Engineer: How does an antibody grip a surface where aromatic and aliphatic side chains lie beside acidic ones and exposed backbone? It has to cover the greasy parts while giving any buried polar group a partner. Our target is a DRBM domain-containing protein from Candolleomyces: MKFNNAAQRIFGSTARPVVIVQETNDREKRWSAEARVLSQSGDDLVGQGSAAKKQKAKDIAAKAGIEWLRSQYPLVNLSGV

The starting antibody Fv is: VH: QVQLVQSGAEVKKPGSSVKVSCKASGGTSIVSYTSWVRQAPGQGLEWMGWIIDRNGTTNYAQKFQGRVIITADESSNTAYMELNSLKSEDTAVYYCAKTYYYLQRGSSLSTPKIEEIWGQGTMVTVSS VL: DIVLTQTPLSLPVSLGDQASISCRSSQSLVTSFGVNNLHWYLQKPGQSPKLLIYKASNRASGVPDRFSGSGSGTDFTLKISRVEAEDLGVYFCSQWGQDPTITFGAGTKLELK

Co-folded model of the target and the binder:
């Protein structure tokens, strides 16, 4: 997963990437996903997404997470992730 | 409080090399970078390169590619900058700087907090 | 390379004045999430540079609120609402580009009239 690779390059083993998904009552956005980075001190939201299909919601959140990380950590080379 | 302590001043002949050390005391972070920046007398700041502390990945300014080697020894919390084939134009104060990124807890996207600490500088004089 | 052009190069002031320093980038520094990786430093006489503002508008820890940064893309401004003696020195803008290079402006010397 490209999001996991991006997080690994920035944080290594000190923080763990995860994509969390929950079902909603909205037919068109049935699934809501969050890309997060978990560390000993807590967690940080880095991306969000919603879609009718579960995997698509996760993919949207993960892609947004990569782009947010790229924006905030410009010195880490994230090409090829 | 984090402090960066650099090795002492050096006087070098053209064609030789110099290796400057930068030791951090205290401070830890999930993400940190060490940059090397020099300042010739009466001049501005010139970036030489950086290293990602935890994995050793480097990037060098094109002007210094092939002449500079930046390394880090995580066990001693020390970074090094070696500049080869010295010229009189390399006379400058050489600084190390560490940039720390801190995660912000929360339910919304937020900019990571940045802290940056600089060493005291190391004067390197290259005289023919 | 990205070129940063600072104006003015010298800024004479009286204590208590407002001060404004400009930095113009040869290329846009804004990312797709609207993040501007443009930073400001102060180097006081005989001292190492110190980070003042990161990502255009965020004050570093311990920096007084009389310092503010603004701008986006190619044009950036550092403002000091009331200059104090401890603010004198040389101000540099710096960029951290997506091709992970770092460059500095030539500097602006803030000095007493």
């Amino acid at each position: 997963m490209k999001f996991n690779n991006a997080a690994q390059r920035i944080f290594g083993s000190t923080a763990r990437p995860v994509v969390i998904v929950q079902e909603t009552n909205d037919r068109e956005k049935r699934w809501s996903a969050e890309a997060r980075v978990l560390s000993q001190s807590g967690d940080d939201l880095v991306g969000q997404g919603s879609a009718a299909k579960k995997q698509k919601a996760k993919d949207i959140a993960a892609k947004a997470g990569i782009e947010w990380l790229r924006s905030q950590y410009p010195l880490v080379n994230l090409s090829g992730v | 409080q984090v402090q960066l302590v650099q090795s002492g001043a050096e006087v070098k002949k053209p064609g030789s090399s110099v290796k400057v050390s930068c030791k951090a005391s205290g401070g830890t972070s999930i993400v940190s970078y060490t940059s090397w920046v020099r300042q010739a007398p009466g001049q501005g700041l010139e970036w030489m390169g950086w290293i990602i502390d935890r994995n050793g990945t480097t990037n060098y300014a094109q002007k210094f590619q092939g002449r500079v080697i930046i390394t880090a020894d995580e066990s001693s919390n020390t970074a090094y900058m070696e500049l080869n084939s010295l010229k009189s134009e390399d006379t400058a104060v050489y600084y190390c700087a560490k940039t720390y990124y801190y995660l912000q807890r929360g339910s919304s996207l937020s900019t990571p907090k940045i802290e940056e600490i600089w060493g005291q500088g190391t004067m390197v004089t290259v005289s023919s | 390379d990205i070129v940063l052009t600072q104006t003015p190069l010298s800024l004479p002031v009286s204590l208590g004045d407002q001060a404004s320093i400009s930095c113009r980038s040869s290329q846009s520094l804004v990312t797709s999430f609207g993040v501007n990786n443009l930073h400001w430093y102060l180097q006081k006489p005989g001292q190492s540079p110190k980070l003042l503002i990161y990502k255009a508008s965020n004050r570093a820890s311990g920096v007084p609120d009389r310092f503010s940064g603004s701008g986006s893309g190619t044009d950036f401004t550092l403002k000091i609402s009331r200059v104090e003696a401890e603010d004198l020195g040389v101000y540099f803008c710096s960029q951290w580009g997506q091709d992970p290079t770092i460059t500095f402006g030539a500097g602006t010397k803030l000095e007493l009239k």

Analyst: Every structure and outcome here is a computed prediction of the interface, with no laboratory measurement behind it. H: and L: mark the antibody's heavy and light chains, each numbered sequentially, and residues without a prefix are the target's.

At the start, CDR-H3 reaches from F11 and S41 across the strand residues L45 and V46 to W68, Q72 and Y73. CDR-L1 lies along the helix around S71, and both chains surround L75.

Engineer: What happens with H:Y101K and H:P112Y together, in CDR-H3?

Analyst: The variant is predicted to bind far worse. Originally H:Y101 rests against Y73, and H:P112 against W68, Q72 and Y73. No reliable pose emerges afterwards, so the new contacts are unknown. A charge beside Y73 or a bulky ring replacing proline could disturb this aromatic patch, but the pair cannot be separated.

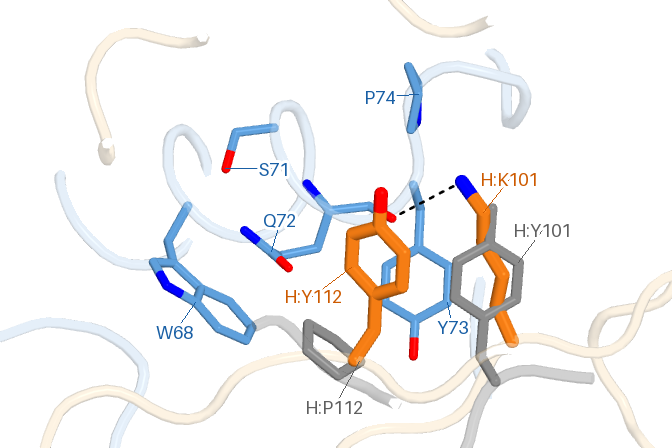
H:Y101K and H:P112Y near W68, Q72 and Y73, with old side chains gray, new ones orange and target residues blue. In every panel, a dashed line is a polar contact in that particular model; the text goes by what most predictions agree on, which may be fewer bonds.

Engineer: And H:L103W, in the same loop?

Analyst: That is expected to hurt badly. The leucine lies against F11, while the tryptophan variant has no dependable placement. Both side chains are hydrophobic, so the likely difficulty is fitting a large, rigid indole there.

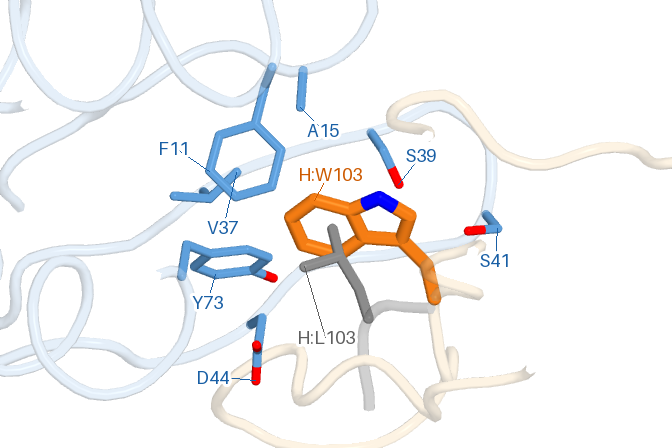
H:L103W laid onto the earlier design's pose, near F11, V37, D44 and Y73.

Engineer: What about H:R105L with H:S110V?

Analyst: The pair is predicted to bind worse. H:R105 hydrogen-bonds to the backbone of S41, and H:S110 grazes D44 and W68. The new pose is uncertain, but neither replacement side chain can form hydrogen bonds, which may suit this polar, acidic stretch poorly. We keep the starting design.

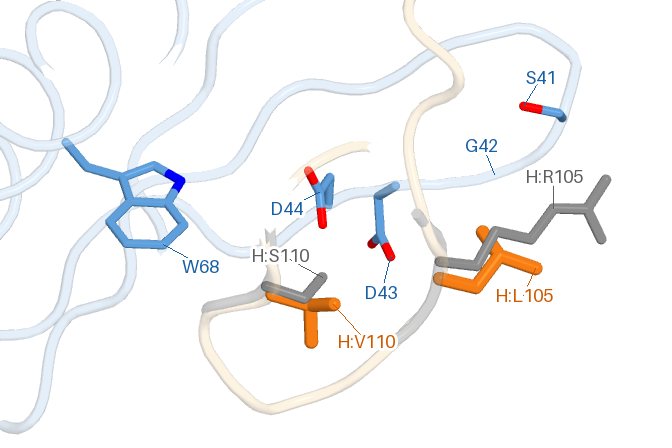
H:R105L and H:S110V near S41, D43, D44 and W68.

Engineer: Over in CDR-L3, how does L:G97S fare?

Analyst: It is expected to help, and this becomes the best design so far. Glycine only brushes P74, and serine brushes P74 and L75. Such faint contact hardly explains the gain. Serine may steady the loop by restricting its backbone.

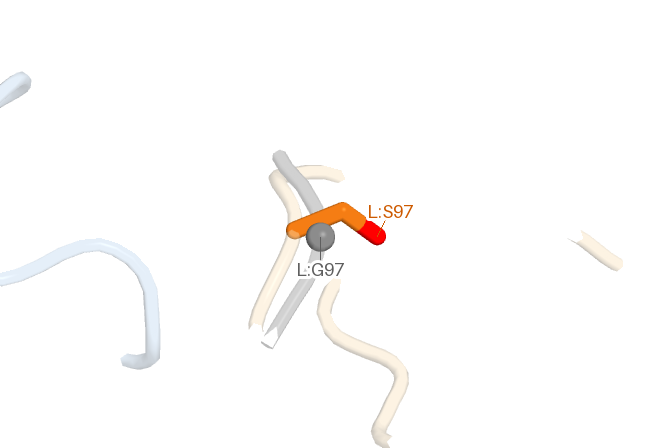
L:G97S, with no target residue close enough to be drawn.

Engineer: With that serine in place, what does H:Y101E do?

Analyst: It is predicted to bind worse, so tyrosine stays. Glutamate still touches Y73. Elsewhere, H:L103 reaches V37, H:P112 regains W68 and L:Q98 bonds to the P74 backbone, while H:I30 leaves T14. The added contacts evidently do not compensate, perhaps because a carboxylate is costly to shield from water against an aromatic ring.

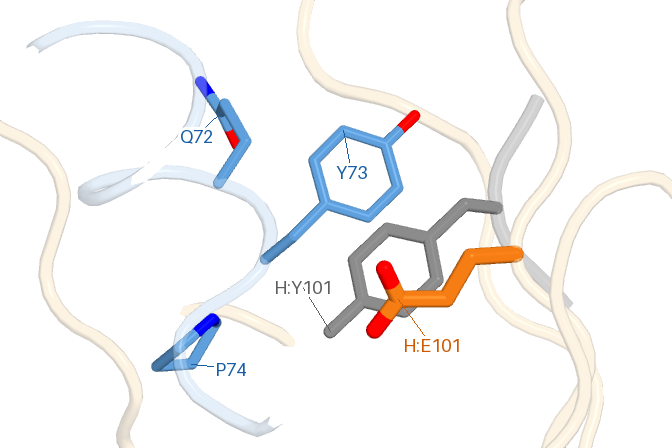
H:Y101E near Q72, Y73 and P74.

Engineer: Suppose we combine H:Y101W and H:P112H?

Analyst: Predicted binding is much worse. In the best design so far, both positions touch Y73, and the proline also meets Q72. The variant yields no trustworthy pose. Enlarging two neighbors of the same tyrosine could crowd it, though either replacement might be responsible.

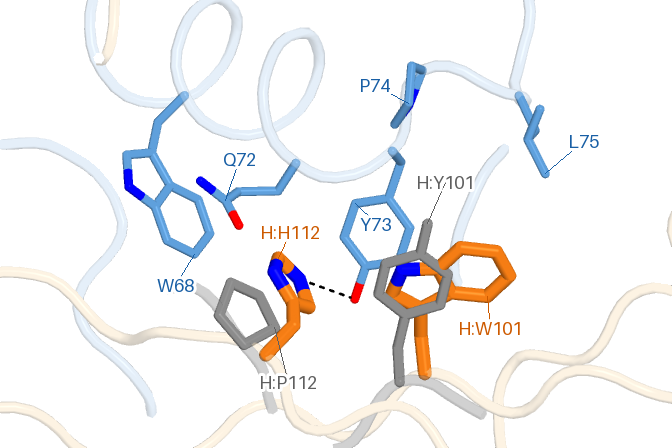
H:Y101W and H:P112H near W68, Q72, Y73 and L75.

Engineer: And H:P112V by itself?

Analyst: This one is predicted to bind better, and we carry it forward. Valine keeps proline's contacts with Q72 and Y73 and adds W68. Along the loop, H:L103 reaches W68, H:R105 bonds to the D43 backbone and H:S110 bonds to D44. Meanwhile H:L109 loses W68, and L:K55 loses part of its hold on Q72. Valine probably offers a compact nonpolar surface while releasing proline's backbone constraint, letting the loop settle differently.

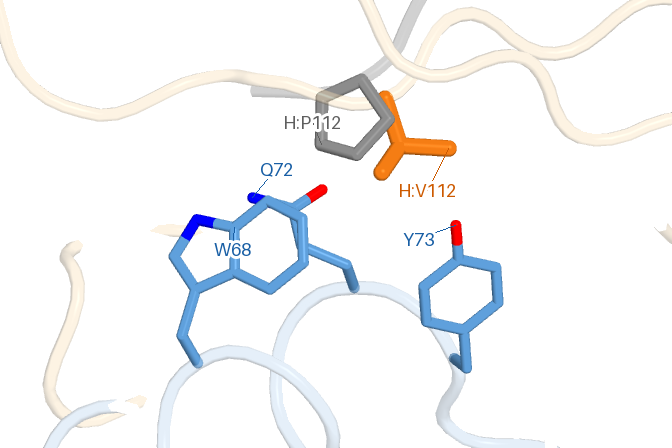
H:P112V near W68, Q72 and Y73.

Engineer: What does L:S32R do in CDR-L1?

Analyst: Predicted binding is about the same, so serine remains. It skims E67 and S71, whereas arginine skims A64 and E67. A nearby glutamate might suggest a salt bridge, but none appears in the model.

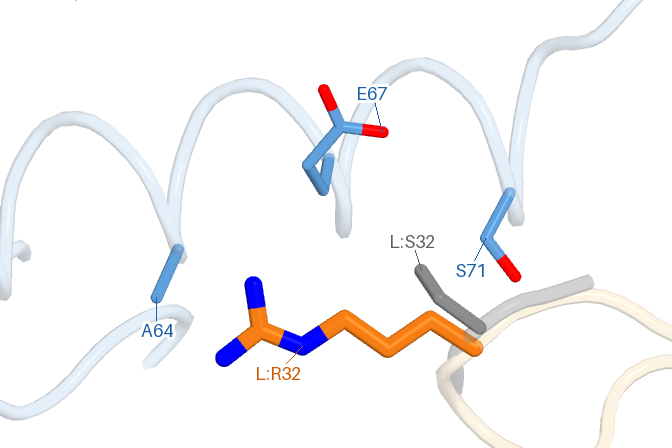
L:S32R near A64, E67 and S71.

Engineer: How about H:T111Y, back in CDR-H3?

Analyst: It is expected to make little difference and is not kept. Threonine and tyrosine both make only glancing contact with W68 and Q72. The H:V112 backbone gains a hydrogen bond to Q72, and H:I30 loses T14. This position seems to have room for a ring without making use of it.

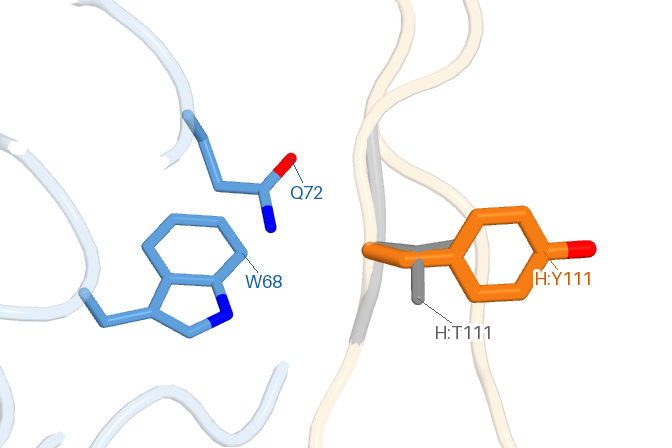
H:T111Y near W68 and Q72.

Engineer: And its neighbor, with H:S110N?

Analyst: That replacement is expected to hurt severely. Serine now hydrogen-bonds to D44, while its backbone bonds to W68 and to the backbone of L45. With asparagine, the complex cannot be placed with confidence. An amide can form hydrogen bonds too, so the likely trouble is its greater size and different geometry.

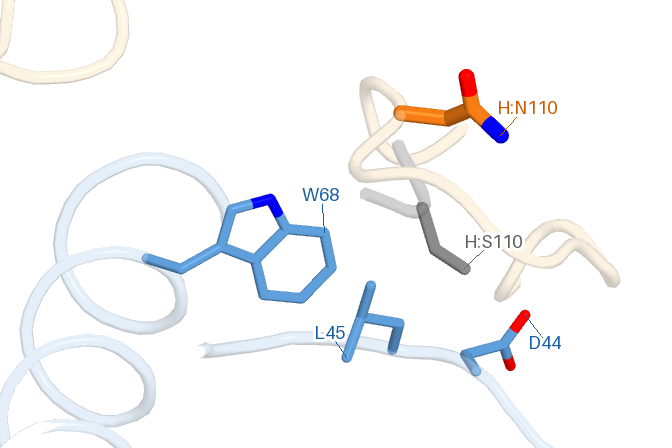
H:S110N near D44, L45 and W68.

Engineer: What comes of H:Y101V together with H:S108G?

Analyst: The variant is predicted to bind better and becomes the best design so far. Valine preserves the contact with Y73, and glycine, like serine, only grazes L45. H:R105 trades its bond to the D43 backbone for one to the S41 backbone, and engages D44 through packing and its own backbone. L:K55 loses a bond to the Q72 side chain. Valine may cover Y73 economically, and glycine may ease the loop's turn, but neither can take the credit alone.

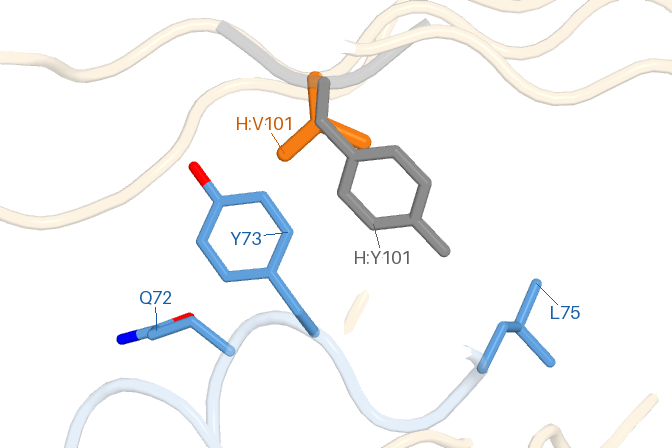
H:Y101V near Q72, Y73 and L75.

Engineer: What about L:T31S in CDR-L1 with L:K55R in CDR-L2?

Analyst: Together they are predicted to bind far worse. Threonine sits against S71 and hydrogen-bonds to it, while serine hardly reaches it. Arginine keeps lysine's bond to the Q72 backbone and also engages the side chain. Other contacts appear, including H:I52 with V76, but H:R105 loses its S41 bond and D44 packing, and H:S110 its W68 bond. Those losses may outweigh the gains, though either replacement could drive the shift.

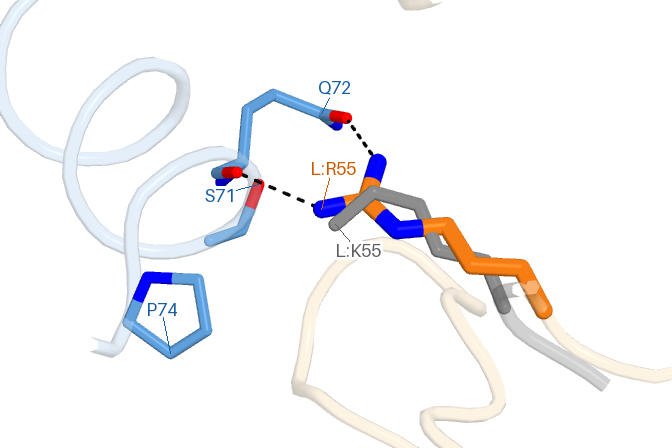
L:K55R near S71, Q72 and P74.

Engineer: Does H:L109I change anything?

Analyst: Predicted binding is essentially unchanged, and leucine stays. Isoleucine retains L45 and V46 and adds G47, while H:R105 adjusts around G42 and D43, and H:I52 reaches V76. This strand surface appears to accept either branched hydrophobic shape.

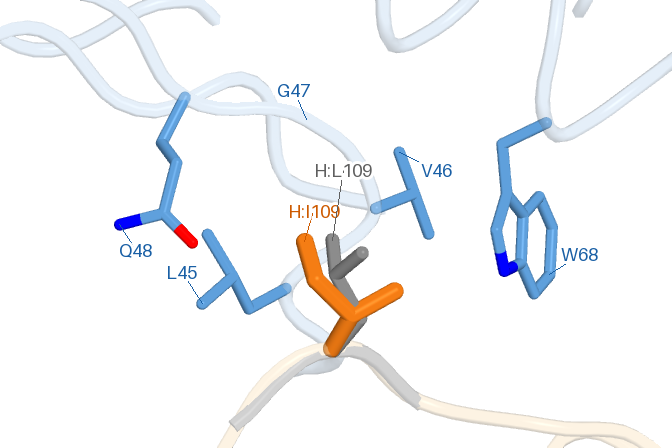
H:L109I near L45, V46 and G47.

Engineer: And H:S110E?

Analyst: It is expected to hurt greatly. Serine's hydrogen bonds with D44, L45 and W68 disappear, leaving glutamate just brushing W68 and Q72. H:R105 also loses its packing against D43 and D44, and new bonds from H:T111 and H:V112 to Q72 do not make up for it. Like asparagine, glutamate is probably too long here, and it also brings negative charge toward D44.

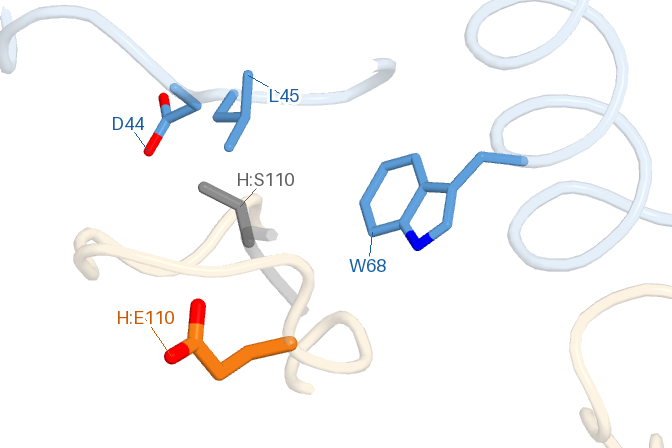
H:S110E near D44, L45 and W68.

Engineer: How do H:G108M and L:K55M fare together?

Analyst: The combination is predicted to bind much worse. Beforehand, glycine lightly touches L45 and lysine bonds to the Q72 backbone. No credible pose results. Methionine could crowd the loop at H:108, and it cannot supply lysine's hydrogen bond at L:55, but their shares are unresolved.

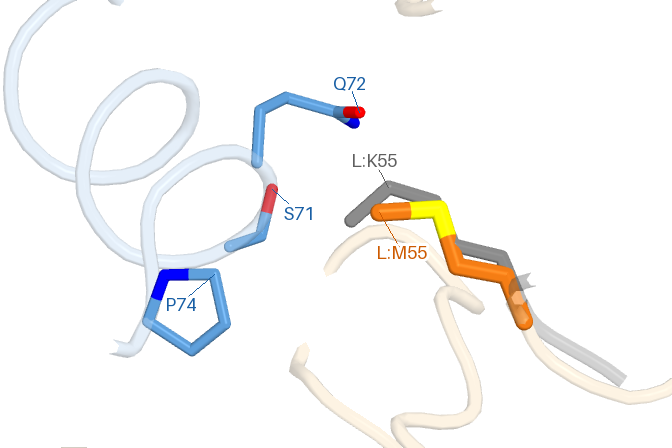
L:K55M near S71, Q72 and P74.

Engineer: Which design comes out best overall?

Analyst: The one carrying L:G97S, H:P112V, H:Y101V and H:S108G. It is predicted to bind far better than the start, with a confidently modelled interface. Its sequence is: VH: QVQLVQSGAEVKKPGSSVKVSCKASGGTSIVSYTSWVRQAPGQGLEWMGWIIDRNGTTNYAQKFQGRVIITADESSNTAYMELNSLKSEDTAVYYCAKTYVYLQRGSGLSTVKIEEIWGQGTMVTVSS VL: DIVLTQTPLSLPVSLGDQASISCRSSQSLVTSFGVNNLHWYLQKPGQSPKLLIYKASNRASGVPDRFSGSGSGTDFTLKISRVEAEDLGVYFCSQWSQDPTITFGAGTKLELK

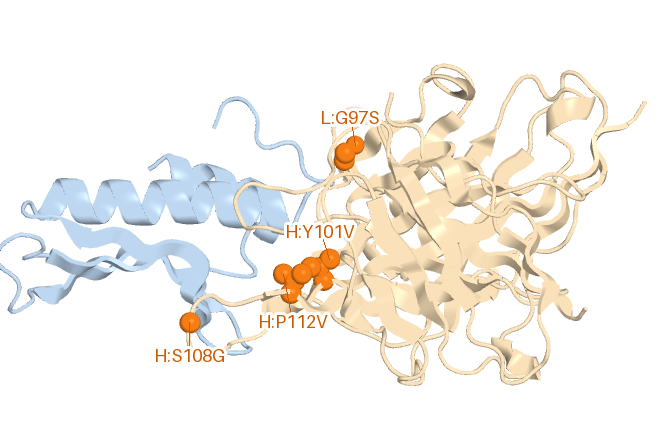
The whole final complex, with the target pale blue, the binder pale orange and side chains that differ from the start as orange spheres.

Engineer: So what does this target want from a binder?

Analyst: The predictions favor compact nonpolar side chains around its aromatic residues: valine at H:112 against W68 and Y73, leucine at H:103 against F11, and valine at H:101, supported only in combination with glycine at H:108. Leucine or isoleucine at H:109 covers L45 and V46. The acidic stretch appears to want hydrogen-bond donors, with a small serine at H:110 facing D44 and H:R105 reaching S41.

The favored design also has serine at L:97, and keeps L:T31, L:N37 and L:K55 bonding to S71 and Q72. H:Y33, H:W50, L:W96 and L:I102 surround L75, though no variant tests them.

The predictions argue against tryptophan at H:103, glutamate at H:101, longer side chains at H:110, and paired bulky replacements beside Y73. Extra size at the lightly touching L:32 and H:111 brings no expected gain.